# Mutational analysis of a helical minibinder against a DUF4032 domain

A binder that covers a mixed protein surface has to shield nonpolar groups from water without stranding the charged and polar groups beside them. The target here, a DUF4032 domain-containing protein from unclassified Candidatus Omnitrophota, posed this problem on a mostly helical site where aliphatic and aromatic side chains lay among lysines, glutamates and neutral polar residues.

The target sequence, which may represent one domain of the protein, was: MKDLKELLKDKKVVEEINKHLWNESQKAGYSIGLERATDEWLRLYAAEWMKYHNPEGYRKWKEKRKK

The starting design was a 91-residue minibinder that met the target with two helices: DDEEDMTEEDLEELMKEIRRLHQETFREMMRNILRRLRTTTTTTTTTTTLTTIRIIYNAYQSENKEFMKNLYEDLKEDLKERRRRRRRRRR

Modelled complex:
Amino acid sequence: MKDLKELLKDKKVVEEINKHLWNESQKAGYSIGLERATDEWLRLYAAEWMKYHNPEGYRKWKEKRKK
Amino acid sequence: DDEEDMTEEDLEELMKEIRRLHQETFREMMRNILRRLRTTTTTTTTTTTLTTIRIIYNAYQSENKEFMKNLYEDLKEDLKERRRRRRRRRR
Repeated sequence: MKDLKELLKDKKVVEEINKHLWNESQKAGYSIGLERATDEWLRLYAAEWMKYHNPEGYRKWKEKRKK
Repeated sequence: DDEEDMTEEDLEELMKEIRRLHQETFREMMRNILRRLRTTTTTTTTTTTLTTIRIIYNAYQSENKEFMKNLYEDLKEDLKERRRRRRRRRR
């Protein structure tokens, strides 16, 4: 993961992480913790977020991964 | 002043910025949730949501502190690795 600090400085990314924290903690009945919420968001949704906000970079990255 | 090498002071300023952004954004979200509760005024949903708000809000401060500590340590290790690579250039 090359620019974690760049993602964590983006207000929209932080908003998404906080929403994930709230939703998962509400289901669990306890706080899952900011570290777990951040890790889960990065693994599950960061690629999709990049697809919407940097489609050219996402397309190139995806092409390399295929082969 | 170098873009390639962050000083310890630069890292500390970055961590303060990230910490502040996360706290402000969290408080905005909680304020919005509370505003929606005022609009709905149904009793069963309100009780459950207030309990969840209290649990998450009370835990957030120490979670943010722990998260920023772990992030600081990770970035510090990255800086050490970069310095090691520089010293290892062909000799």

Each candidate was made by mutating the parent, meaning the best design up to that point, and was compared with it. All structures and binding outcomes described here were computed, and none was measured.

1. Y60M, in the binder's second helix, gave a far poorer predicted binder. The tyrosine had rested against target L21 and L34, whereas the mutant could not be placed on the target with confidence. Methionine is hydrophobic but narrow and flexible, and it may have been unable to replace the broad face of a ring against these leucines.

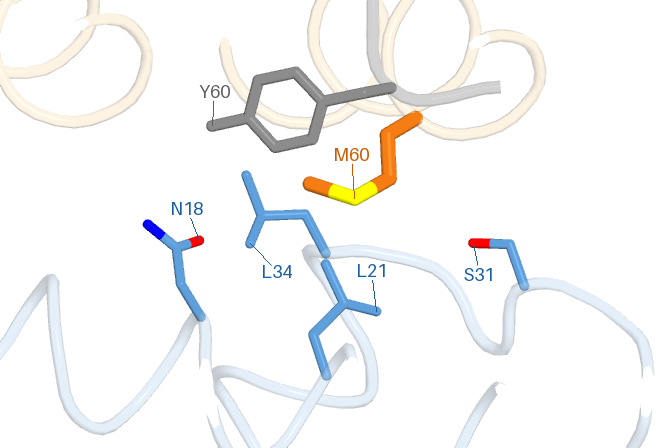
Y60M is shown with target N18, L21, S31 and L34, with the old side chain in gray, the new one in orange and target residues in blue. The close-ups each come from a single predicted structure, whose polar contacts are dashed; the text goes by what most predictions agree on, which may be fewer bonds.

2. E63I and L71M, both in the second helix, were together predicted to be very harmful. In the parent, E63 hydrogen-bonded to target S31 and lay against G33 in the same loop, while L71 touched target L8. No reliable complex emerged for the candidate. Isoleucine cannot form a side-chain hydrogen bond to the loop, which offered one explanation, but the effects of the two mutations could not be separated.

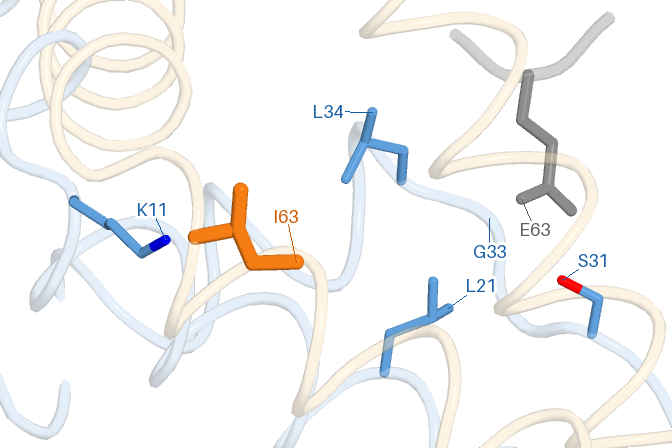
E63I is overlaid on the parent's pose, beside target L21, S31, G33 and L34.

3. Combining M30Q in the first helix with E63Y in the second produced a much poorer predicted binder, whose position on the target was uncertain. Binder M30 had contacted target W22, and glutamine would offer that ring a more polar partner. Tyrosine, meanwhile, may have been too bulky to replace the glutamate beside target S31 and G33. Either mutation, or both, could have been responsible.

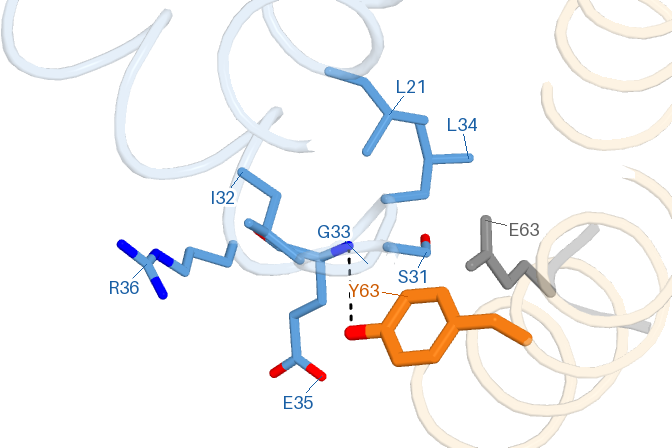
E63Y is shown near target S31, I32, G33, L34 and E35.

4. Y60S was predicted to be strongly harmful. Serine retained a hydroxyl but lacked the ring that had reached target L21 and L34, and no dependable binding arrangement was found. Since neither a small polar residue nor methionine could substitute, the size and shape of the tyrosine probably mattered.

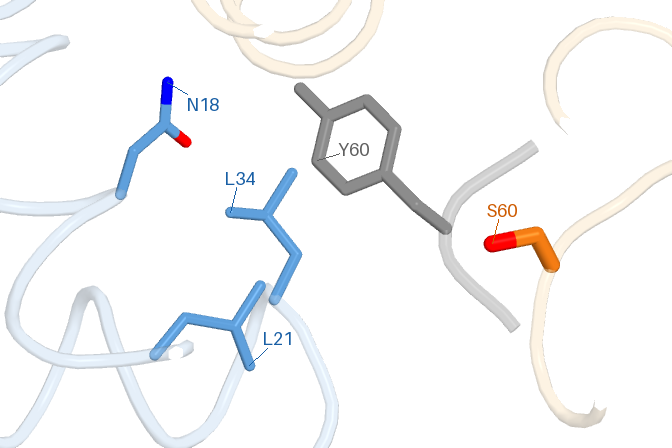
Y60S is drawn with target N18, L21 and L34.

5. The candidate carrying I18Y in the first helix and N70I in the second was a poorer predicted binder. Binder I18 had touched target K9; the tyrosine instead reached target L8, V14 and L34 and hydrogen-bonded to T38. At binder position 70, isoleucine gave up a hydrogen bond to target E35 and found no lasting partner. Other contacts shifted too, with binder Y60 leaving target L21 and binder H22 moving from target V14 to N18 and L34. The added ring may have disturbed existing packing, although the lost hydrogen bond was also a possible cause.

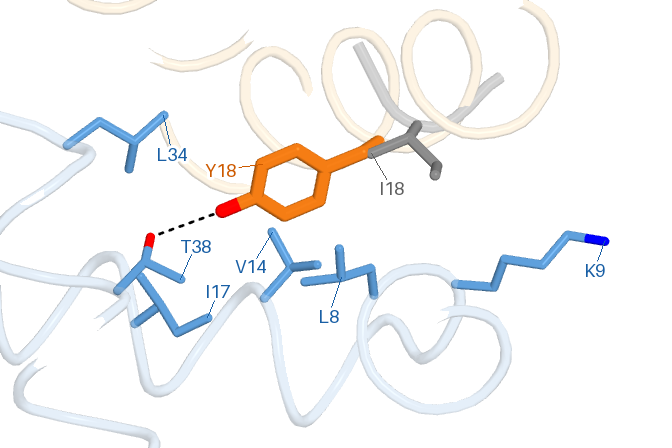
I18Y is shown among target L8, K9, V14, L34 and T38.

6. E28D in the first helix and E63S in the second were jointly predicted to be harmless, but brought no gain and were not kept. The shorter aspartate lost the salt bridge from binder E28 to target K11. Serine exchanged the contacts of binder E63 with target S31 and G33 for a hydrogen bond to the backbone of target L34, a residue that binder N64 now also touched. A small polar side chain thus appeared acceptable beside this loop.

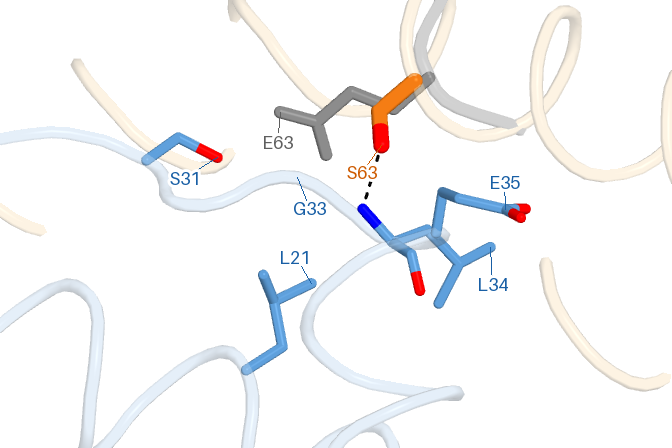
E63S is drawn beside target S31, G33, L34 and E35.

7. E28D alone left predicted binding essentially unchanged, and the starting design remained the parent. Glutamate had paired with target K11 while lying near the like charge of target E15, whereas aspartate made no persistent contact. The attraction and repulsion may have roughly cancelled, or both may have been weak in water.

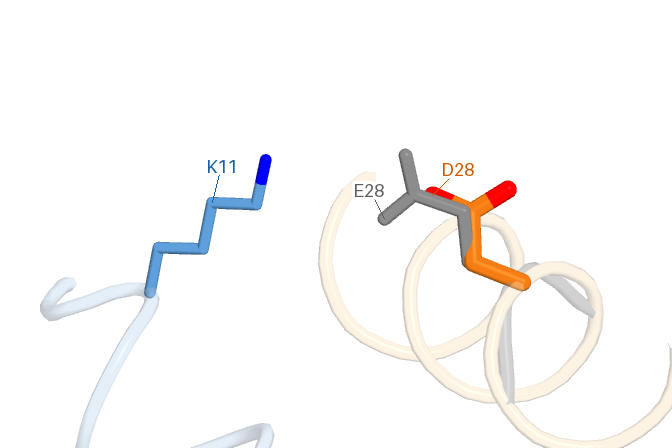
E28D is shown with target K11.

8. H22W in the first helix, together with T52M in the second, yielded a far better predicted binder. Histidine had contacted only target V14, but tryptophan spread across target L8, V14, I17 and L34 and hydrogen-bonded to the L8 backbone. An indole suits such a patch because it combines a large nonpolar face with an NH donor. Methionine kept the threonine's contacts with target W22 and Q26 and extended to S25, G29 and Y30. Elsewhere, binder Y60 gained a hydrogen bond to target N18, and binder E63 switched its hydrogen bond from target S31 to the L34 backbone. Fuller packing at both mutated sites plausibly explained the gain, although neither mutation was tested alone. Both were carried forward in the new parent.

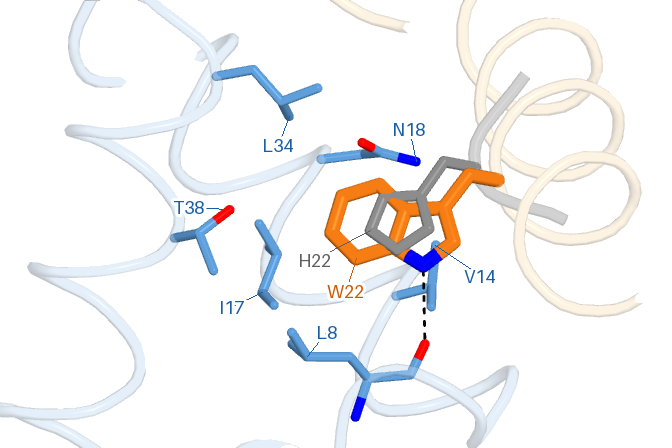
H22W is shown among target L8, V14, I17, N18 and L34.

9. I56V, in the second helix, was predicted to be helpful. Isoleucine had touched target L21, W22 and S25, and valine, smaller by one methylene group, kept L21 and W22. Binder M52 also lost contact with target Q26, as did binder L71 with target L8. These losses did not explain the improvement, though a smaller side chain may have let the surfaces settle together more easily. This candidate became the parent.

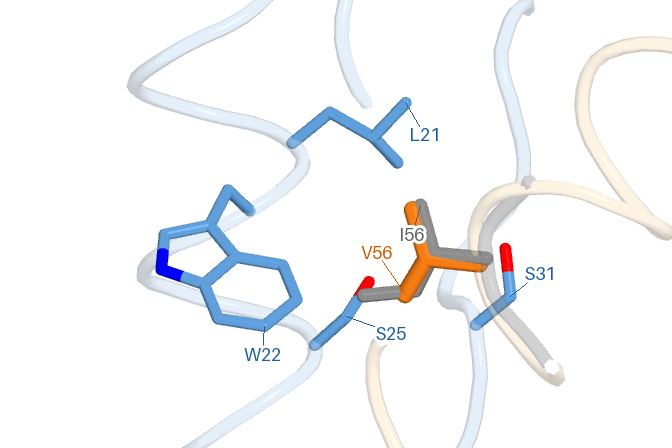
I56V is drawn with target L21, W22, S25 and S31.

10. With T48S and A59D in its second helix, the design became a far poorer predicted binder. Binder position 48 had no consistent target contact before or after. Binder A59 had only grazed target S31, whereas aspartate pressed against it and formed a hydrogen bond. Farther away, binder L71 moved from target K5 to L8, and the parent's salt bridge between binder D74 and target K5 disappeared. Stripping water from the new carboxylate may have cost more than its hydrogen bond returned, but this pair alone could not establish the cause.

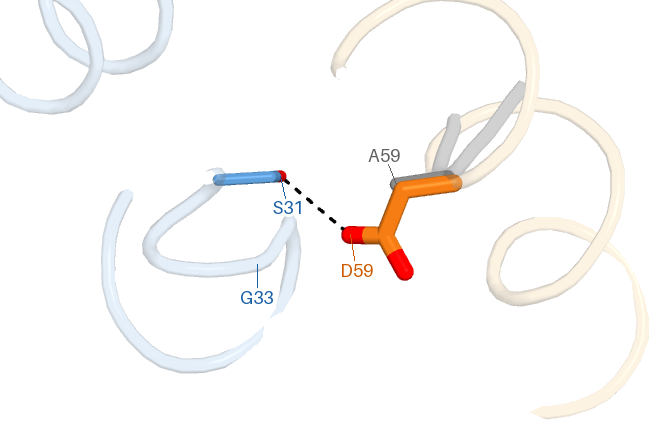
A59D is shown beside target S31 and G33.

11. I18V in the first helix and T46A in the second were neutral in prediction and were not adopted. Valine preserved the isoleucine's contact with target K9, and neither residue at binder position 46 engaged the target steadily. A smaller branched side chain seemed sufficient against the lysine, presumably along its hydrocarbon stem.

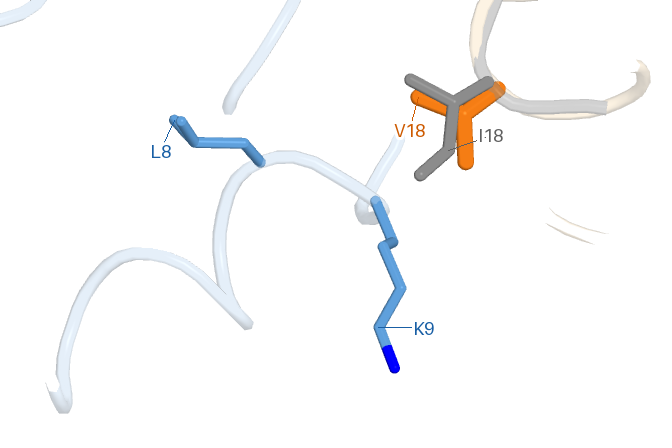
I18V is drawn with target L8 and K9.

12. I53A, in the second helix, made a poorer predicted binder. Alanine still touched target W22, but a methyl group probably covered less of the indole than isoleucine had. Binder M30 also lost contact with that ring. The salt bridge from binder D74 to target K5 was lost, and a regained one between binder E28 and target K11 evidently did not compensate for these changes.

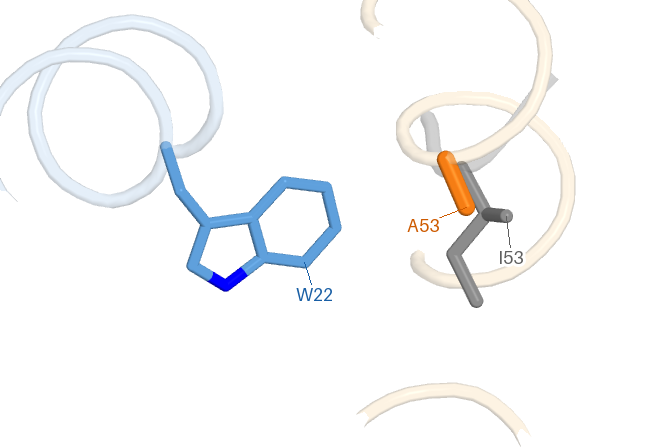
I53A is shown against target W22.

13. Pairing A59D with K65G, also in the second helix, was predicted to be very harmful. Aspartate again replaced the alanine's glancing contact with a hydrogen bond to target S31, and binder L71 and D74 again parted from target K5. Binder position 65 had no stable target contact in either form. Glycine can destabilize a helix, but the recurrence of A59D made the aspartate the likelier cause.

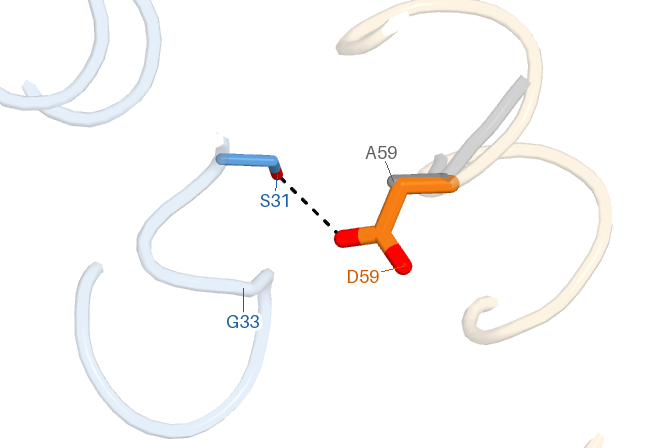
A59D is drawn with the target loop residues S31 and G33.

14. K16R in the first helix, combined with I53A, resulted in a poorer predicted binder. Neither lysine nor arginine at binder position 16 held a target contact, and alanine remained against target W22. The outcome resembled that of I53A alone, suggesting that K16R contributed little. Binder M30 kept its contact with target W22 this time, so thinner packing at position 53 or the repeated loss of the salt bridge to target K5 seemed a better explanation.

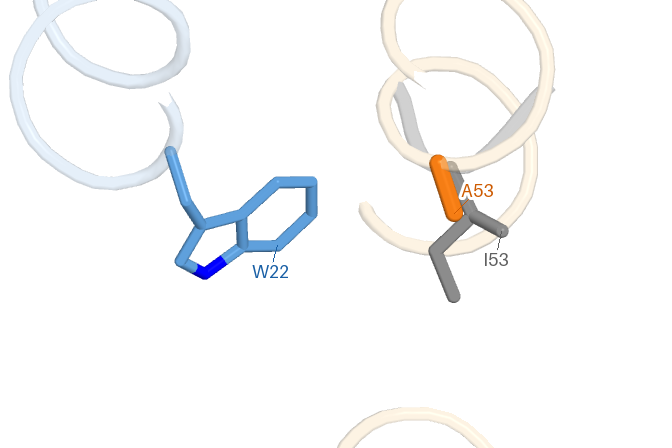
I53A is drawn beside target W22.

15. A59D by itself gave a far poorer predicted binder, showing that it needed neither T48S nor K65G to produce a large decline. As before, the aspartate contacted and hydrogen-bonded to target S31, which alanine had scarcely reached, while binder L71 and D74 lost target K5. A larger, charged group may have been poorly hydrated beside the loop, or may have displaced the second helix.

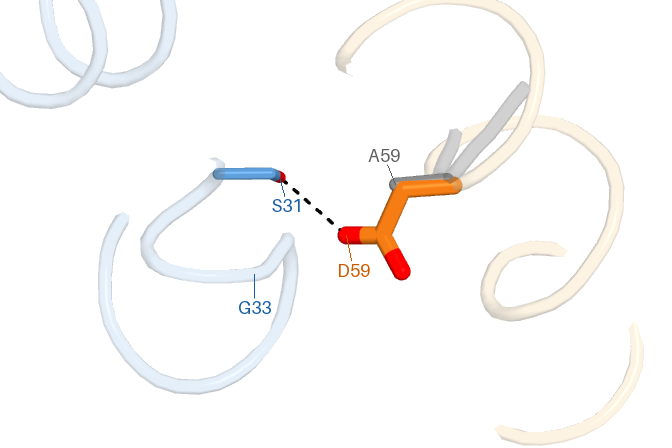
A59D is shown near target S31 and G33.

16. T25S and L34T, both in the first helix, made no appreciable difference to predicted binding and were not retained. Binder T25 had lain against target V14 and E15, whereas serine hydrogen-bonded to target N18. Binder position 34 had no regular partner on the target in either design. The new polar contact may have offset the packing lost with the threonine's methyl group.

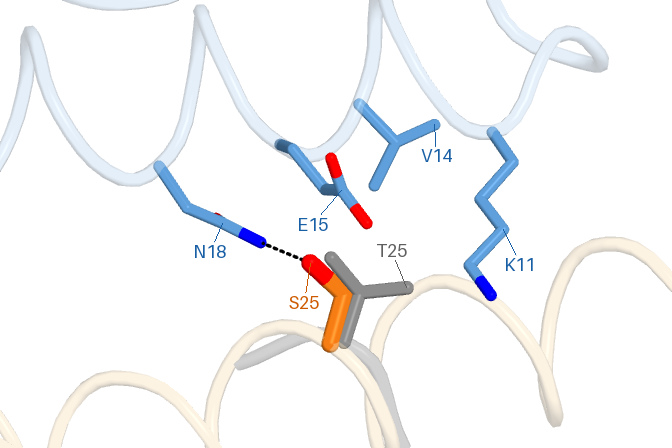
T25S is drawn with target K11, V14, E15 and N18.

The best design overall was candidate 9, which carried H22W, T52M and I56V and was a far better predicted binder than the starting design. Its interface was modelled with confidence, and its sequence was: DDEEDMTEEDLEELMKEIRRLWQETFREMMRNILRRLRTTTTTTTTTTTLTMIRIVYNAYQSENKEFMKNLYEDLKEDLKERRRRRRRRRR

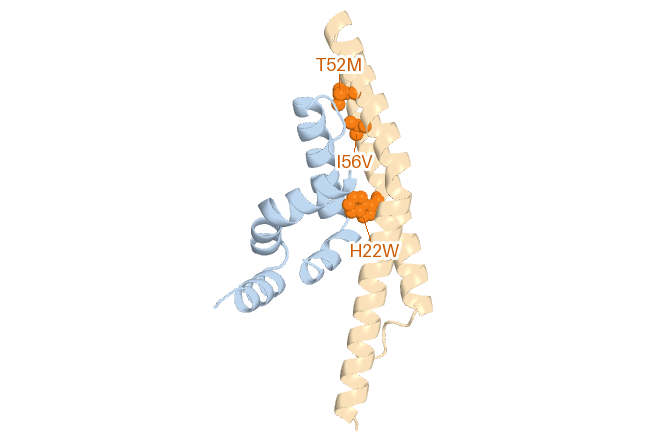
The whole final complex is shown with the target in pale blue, the binder in pale orange and the side chains from H22W, T52M and I56V as orange spheres.

Taken together, the predictions favored a binder that fitted nonpolar side chains to two regions of the target. Over target L8, V14, I17 and L34, the best design placed a tryptophan at binder position 22, which also hydrogen-bonded to the target backbone. Around target W22 it placed binder M29, M30, I33, T49, M52, I53 and V56, with M52 reaching on to the adjacent loop. The support for binder W22 and M52 applied to them as a pair. Size preferences were local, since isoleucine was favored over alanine at position 53, but valine over isoleucine at 56. Between these regions, the predictions favored keeping binder Y60 against target N18, L21 and L34.

Beside the target loop, they favored alanine at binder position 59 and a polar residue, glutamate or serine, at 63. Binder positions 18, 25 and 28 tolerated conservative shortening. The clearest changes to avoid were aspartate at 59, methionine or serine at 60 and alanine at 53, while tyrosine at 18 and isoleucine or tyrosine at 63 were tested, and disfavored, only alongside other mutations. An added hydrogen bond or salt bridge did not reliably make a better predicted binder, and well-fitted packing appeared to matter more.